The starting design is a 77-residue minibinder that lays two helices against a bacterial shikimate kinase.

Target: MKNIVLIGFMGCGKSTTARRLSKIIKKEVVDTDYVIKQRTGLEIKEIFAKYGEEYFRNLEQELRDELATKSDLIISCGGGFANLQDLRKMGFVVFLDLSFYKIANRLKNDTKRPLFDEKAKLLYDKRMPLYNNACDIKVNILNLKARELAKILEIFLGTNITNDVRKAFIKPNANRKAKPIKKDKFKLNPKIKINYQL

Starting design: MLSFKEQLQRLYDIMMKRYGKMEARQERFKRAARSGASSEELLRALRRYEREQRIFQRAMKRFEDYYNEHKGDDDDQ

In silico complex, binder last:
Amino acid sequence: MKNIVLIGFMGCGKSTTARRLSKIIKKEVVDTDYVIKQRTGLEIKEIFAKYGEEYFRNLEQELRDELATKSDLIISCGGGFANLQDLRKMGFVVFLDLSFYKIANRLKNDTKRPLFDEKAKLLYDKRMPLYNNACDIKVNILNLKARELAKILEIFLGTNITNDVRKAFIKPNANRKAKPIKKDKFKLNPKIKINYQL
Amino acid sequence: MLSFKEQLQRLYDIMMKRYGKMEARQERFKRAARSGASSEELLRALRRYEREQRIFQRAMKRFEDYYNEHKGDDDDQ
């Protein structure tokens, strides 16, 4: 299965959505910020202070290229991951699209979150076109449960059940009204299994 | 009263009609998603696809059950 790649502005619910999807589709979650923190031994703000933003974005680009060689993952990307470039090489990209106001309202009582001020709004507005260009689809998680998102993703990324069903049946005579089906000639392709459940 | 072959052909035709409807719904859903449809529109399209899928699955089961239960009852050889 192609990787599922979640992108969106900070506070849009990427980590929560990734965990919920992982429980439903039974695939490992990779959090890009967590991987970089574990590999460097530093918090993201410490990386910025010691080495600068360009250095951090280079670490992210290396991780992007590494994850592009893997499969069967749910990848939760930091808000500006790899400058939002070439993310489709990692898999099927889902943009979790929430308005700035809705994100701010979700976080208004969370003392551990950055203050959502004018600087945050400017960053949000700068990134929205980049998210839209980077994604394969965009969804609003306030209107869409994780189980429903998993079903949407299954249609794009699951086995081609429609093709499997088509291959499972040996088509009888093309003029179906002229000749009945002979019982010994009709059989299912033994290599194709029909999945009755999503 | 339909013979084994006539009834089997009828069930096959029903099943394949439903397969075609399910396939069309899947393609409509994929187009809507790629065109940036709202989450509400995507959910409606998803539910329409799932309904056709269940209808197809029931038609397929009826065809398979009928074939397996009656495959020795009719001989046109």

Binder Phe29 sits against target Ile152, Ile155 and Phe156, while binder Glu23 and Glu50 form salt bridges with target Arg166 and Lys151, respectively. All structures and binding effects here are model predictions, not experimental findings. Below, mutated residues are the binder's, and the partners they touch are the target's.

Problem: Lys5 rests on Pro180, and Met60 grazes Phe169 and Tyr196. In what direction, if any, would K5W with M60Y move predicted binding?

Solution: Upward, and both carry forward. The pose shifts, with Trp5 against Ile181, Lys183 and Phe186, and Tyr60 against Phe169, Ile194 and Tyr196. The rings probably bury more nonpolar surface, though neither mutation is tested alone.

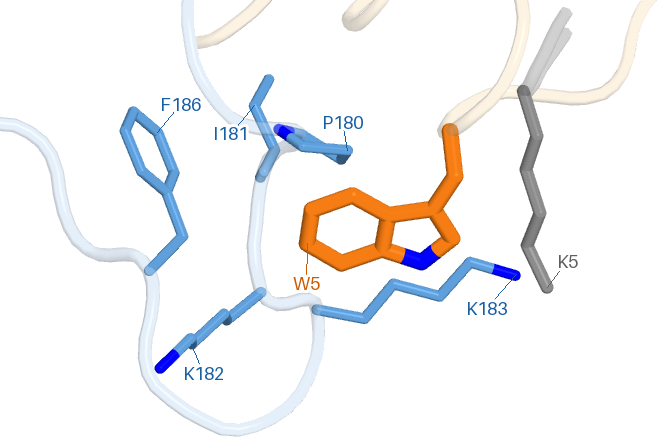
K5W near target Ile181, Lys183 and Phe186, with the old side chain gray, the new one orange and target residues blue. These views use one predicted model apiece and draw its polar contacts as dashes; the text counts only contacts that most of the models share.

Problem: Tyr12 touches Phe169, Ala178 and Ile181, and Gln53 touches Ile161. Good or bad for predicted binding: Y12N with Q53N?

Solution: Bad, so the best design so far stands. Asn12 keeps only Ile181, and Asn53 has no stable partner. Both may be too short.

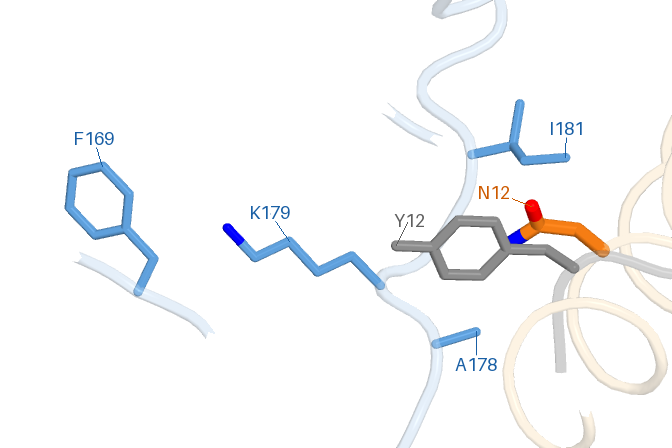
Y12N near target Phe169, Ala178 and Ile181.

Problem: Tyr19 lies against Thr162 and Val165. What does Y19L do to predicted affinity?

Solution: Raises it, and Leu19 stays. It keeps the same partners, so contacts don't explain the gain. A compact aliphatic side chain may simply fit this helix surface better.

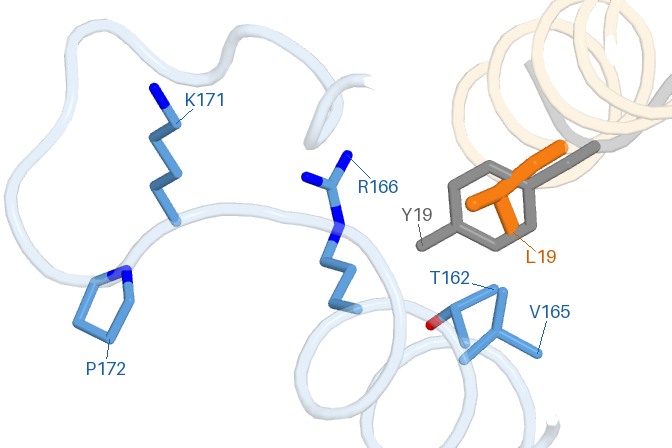
Y19L near target Thr162, Val165 and Arg166.

Problem: Glu64 touches Leu188 and hydrogen-bonds to Tyr196. Is E64L a predicted upgrade?

Solution: No, more of a sidegrade, and Glu64 remains. Leu64 still meets Leu188 but loses the hydrogen bond, perhaps an even trade for a greasier contact.

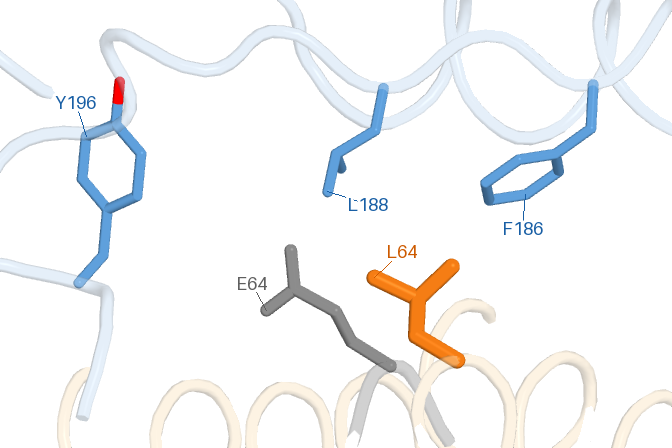
E64L near target Leu188 and Tyr196.

Problem: Gln9 brushes Ile181, Tyr60 covers Phe169, Ile194 and Tyr196, and Glu64 meets Leu188 and Tyr196. Do Q9L, Y60V and E64D improve modelled binding?

Solution: No, they make it worse and are dropped. Leu9 finds Pro172, but Val60 retains only Tyr196, and Asp64 hardly reaches its partners. The shorter side chains likely leave this hydrophobic patch underfilled.

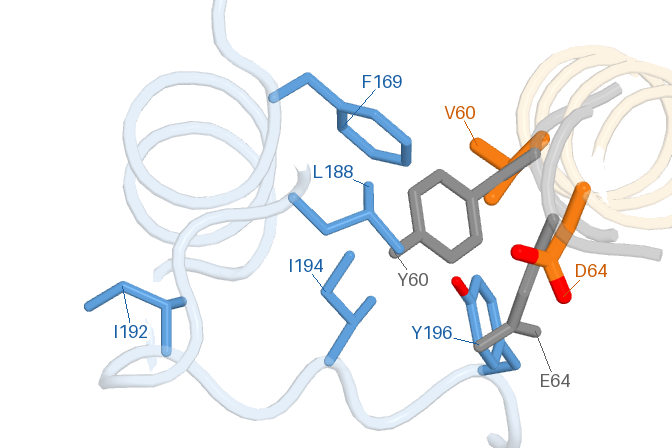
Y60V and E64D near target Phe169, Leu188, Ile194 and Tyr196.

Problem: Gln7 has no stable partner, Ser39 touches Asn143 and hydrogen-bonds to the Asn140 backbone, and Tyr60 covers Phe169, Ile194 and Tyr196. Tell me whether Q7E, S39A and Y60R leave predicted binding better or worse than in the best design so far.

Solution: Worse, so none is kept. Glu7 also lacks a partner, Ala39 loses the hydrogen bond, and Arg60 holds only Ile194. A charge probably suits that nonpolar patch poorly, though the lost bond may also matter.

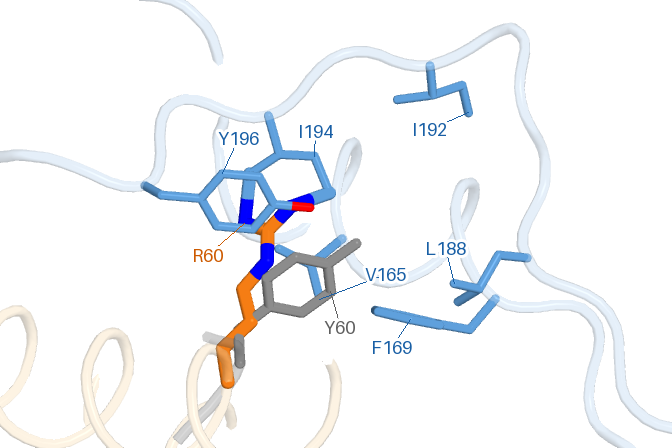
Y60R near target Phe169, Ile194 and Tyr196.

Problem: Lys30 lies across Ile155 and Phe156, and Tyr49 touches Ile155. Which way, if any, would K30A with Y49H move predicted binding?

Solution: Downward, and both are discarded. His49 still meets Ile155, but Ala30 reaches only Phe156. Lysine's long carbon chain may be useful cover for Ile155.

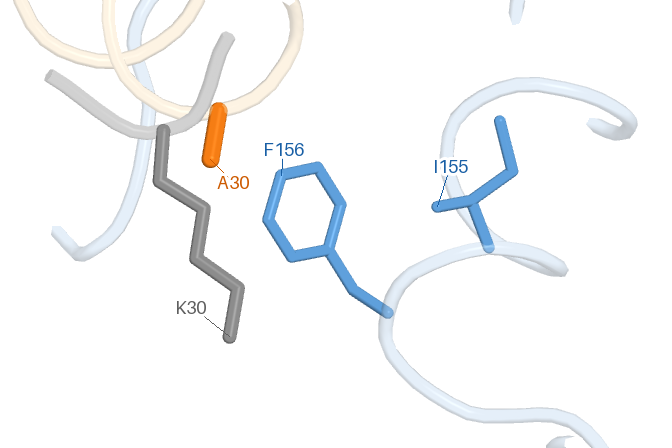
K30A near target Ile155 and Phe156.

Problem: Tyr12 touches Phe169, Ala178 and Ile181 and hydrogen-bonds to the Phe169 and Lys179 backbones. Met16 meets Ile170 and Ala178, while Met22 skims Ile161 and Thr162. Good or bad for modelled binding: Y12K, M16W and M22L?

Solution: Good, and all three join the best design so far. Lys12 keeps Phe169, Ile181 and the Lys179 bond, Trp16 spreads over Arg166, Phe169 and Ala178, and Leu22 settles on Thr162. Lysine plausibly offers reach that asparagine lacks, and tryptophan a broad packing face, but the credit can't be divided.

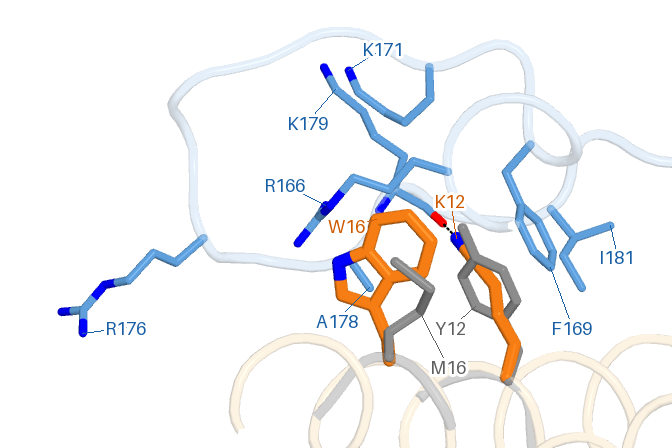
Y12K and M16W near target Arg166, Phe169, Ala178, Lys179 and Ile181.

Problem: Phe29 contacts Ile152, Ile155 and Phe156, Tyr49 touches Ile155, and Glu50 pairs with Lys151. What do F29H, Y49W and E50S do to predicted affinity?

Solution: They lower it sharply and are dropped. The binder can no longer be placed with confidence, so its new contacts are unknown. Added polarity at 29, extra bulk at 49 or removal of the salt bridge could each contribute.

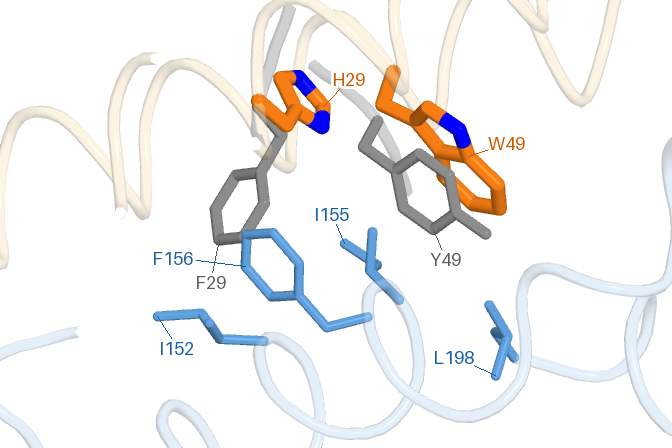
F29H and Y49W near target Ile152, Ile155 and Phe156.

Problem: Leu43 rests on Leu144 and Glu148, Glu50 pairs with Lys151, and Arg58 grazes Leu198. Are L43S, E50R and R58V a predicted upgrade?

Solution: No, a steep downgrade, and none stays. Ser43 only skims Glu148, Arg50 scarcely meets Lys151, and Val58 has no lasting contact. Lost packing and a positive charge facing lysine are likely causes.

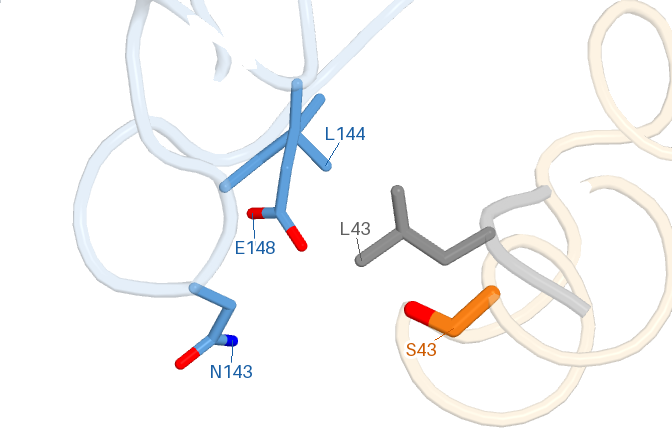
L43S near target Leu144 and Glu148.

Problem: Phe29 contacts Ile152, Ile155 and Phe156, while Gln57 touches Ile194 and hydrogen-bonds to the Asn195 backbone. Does F29L with Q57L improve predicted binding?

Solution: Yes, and both carry forward. Leu29 keeps only Ile155, while Leu57 nestles among Ile161, Tyr196 and Leu198. That hydrophobic burial may outweigh the lost contacts, although this variant doesn't separate the mutations.

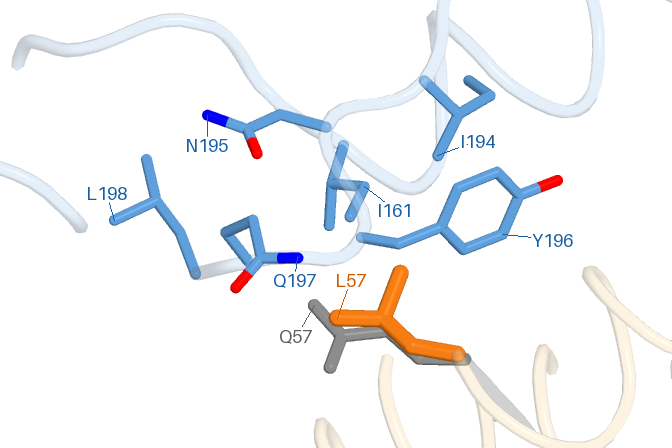
Q57L near target Ile161, Tyr196 and Leu198.

Problem: Arg48 makes no lasting target contact. Tell me whether R48E leaves modelled binding better or worse than in the best design so far.

Solution: Neither; it looks about equal, and Arg48 remains. Glu48 has no partner either, so the charge reversal is probably too remote to matter.

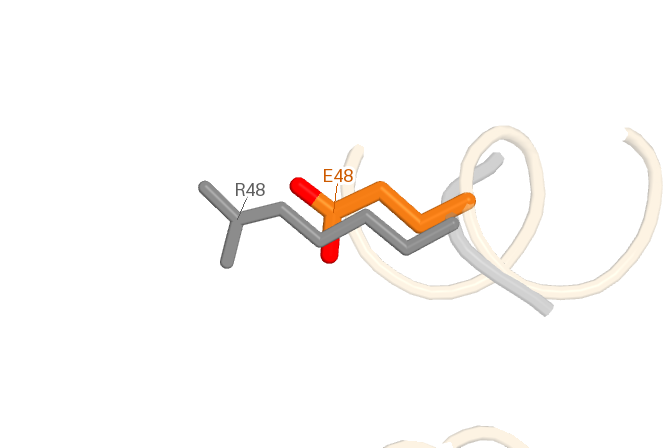
R48E, with no target residue close enough to draw.

Problem: Lys30 spans Ile155 and Phe156, and Tyr60 now touches Val165, Ile194 and Tyr196. In what direction, if any, would K30L with Y60F move predicted binding?

Solution: Downward, so neither is kept. Phe60 retains tyrosine's partners, whereas Leu30 loses Ile155. That loss may be responsible, but a role for the missing hydroxyl can't be excluded.

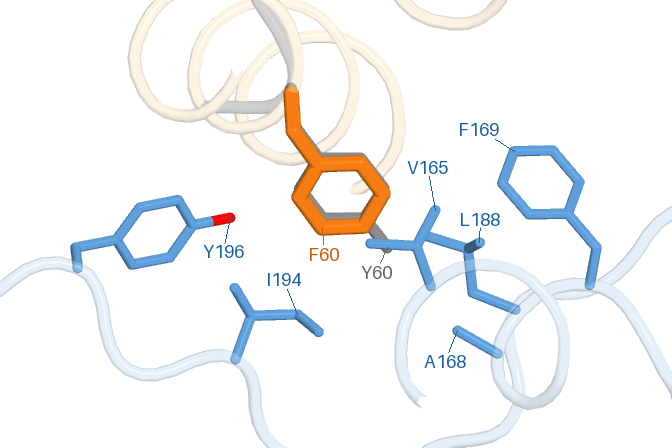
Y60F near target Val165, Ile194 and Tyr196.

Problem: Glu23 touches Thr162 and forms salt bridges with Arg166 and Arg176, Ala33 meets Ile137 and Phe156, and Leu43 rests on Leu144 and Glu148. Good or bad for predicted binding: E23Y, A33F and L43N?

Solution: Very bad, and all are discarded. Phe33 adds Val139 and Ile152, and Tyr23 hydrogen-bonds to the Thr162 backbone. However, the salt bridges vanish and Asn43 merely brushes Asn143 and Leu144, losses that probably outweigh the additions.

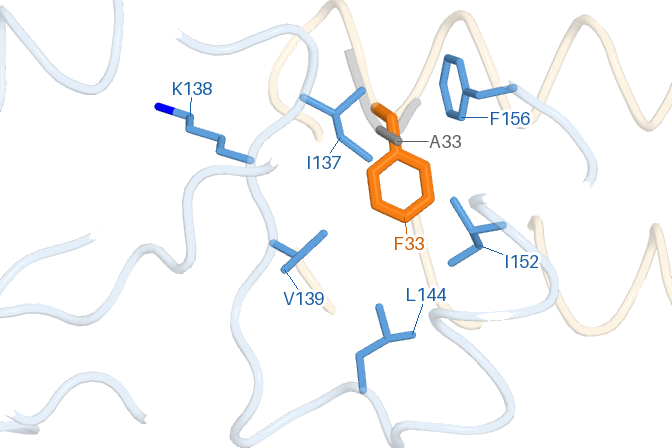
A33F near target Ile137, Val139, Ile152 and Phe156.

Problem: Lys30 spans Ile155 and Phe156, and Arg47 has no stable partner. What does K30R with R47K do to predicted affinity?

Solution: Lowers it, so both are dropped. Lys47 remains unpartnered. Arg30 keeps Phe156 but trades packing against Ile155 for a hydrogen bond to its backbone. Alanine and leucine lose that packing too, suggesting it matters.

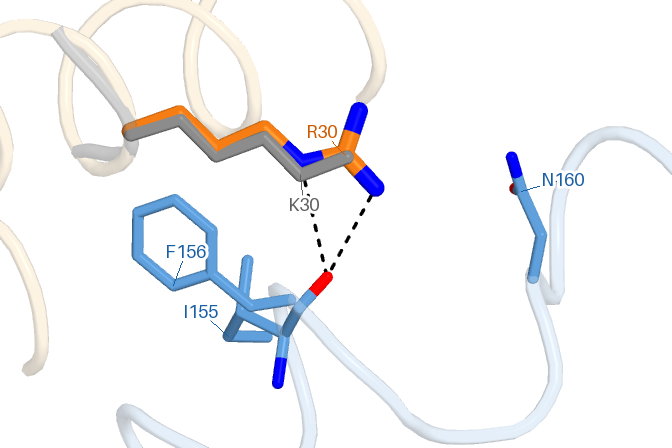
K30R near target Ile155 and Phe156.

The best design overall carries K5W, Y12K, M16W, Y19L, M22L, F29L, Q57L and M60Y. It is predicted to bind far better than the start, with a confidently modelled interface.

Final design: MLSFWEQLQRLKDIMWKRLGKLEARQERLKRAARSGASSEELLRALRRYEREQRIFLRAYKRFEDYYNEHKGDDDDQ

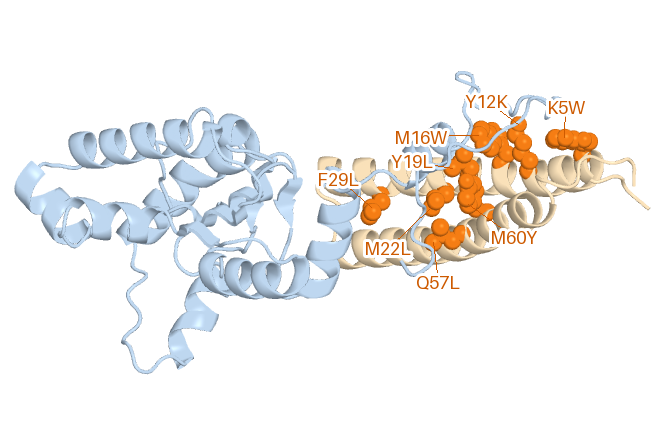
The final complex, with the target pale blue, the binder pale orange and side chains that differ from the start as orange spheres.

The predictions favor broad nonpolar packing supported by complementary charges, though most evidence comes from combined mutations. On the binder's first helix, they favor tryptophan at 5 near target Ile181 and at 16 near target Phe169, with a long side chain at 12. Leucine suits 19 and 22 by target Thr162, and leucine at 29 and lysine at 30 cover target Ile155. On the second helix, they favor leucine at 43 against target Leu144, with leucine at 57 and tyrosine at 60 around target Tyr196. Glutamates at 23 and 50 meet the target's positive Arg166, Arg176 and Lys151.

The predictions argue against giving up those salt bridges, replacing binder Lys30 or Tyr60, or putting small polar residues at binder positions 12 and 43.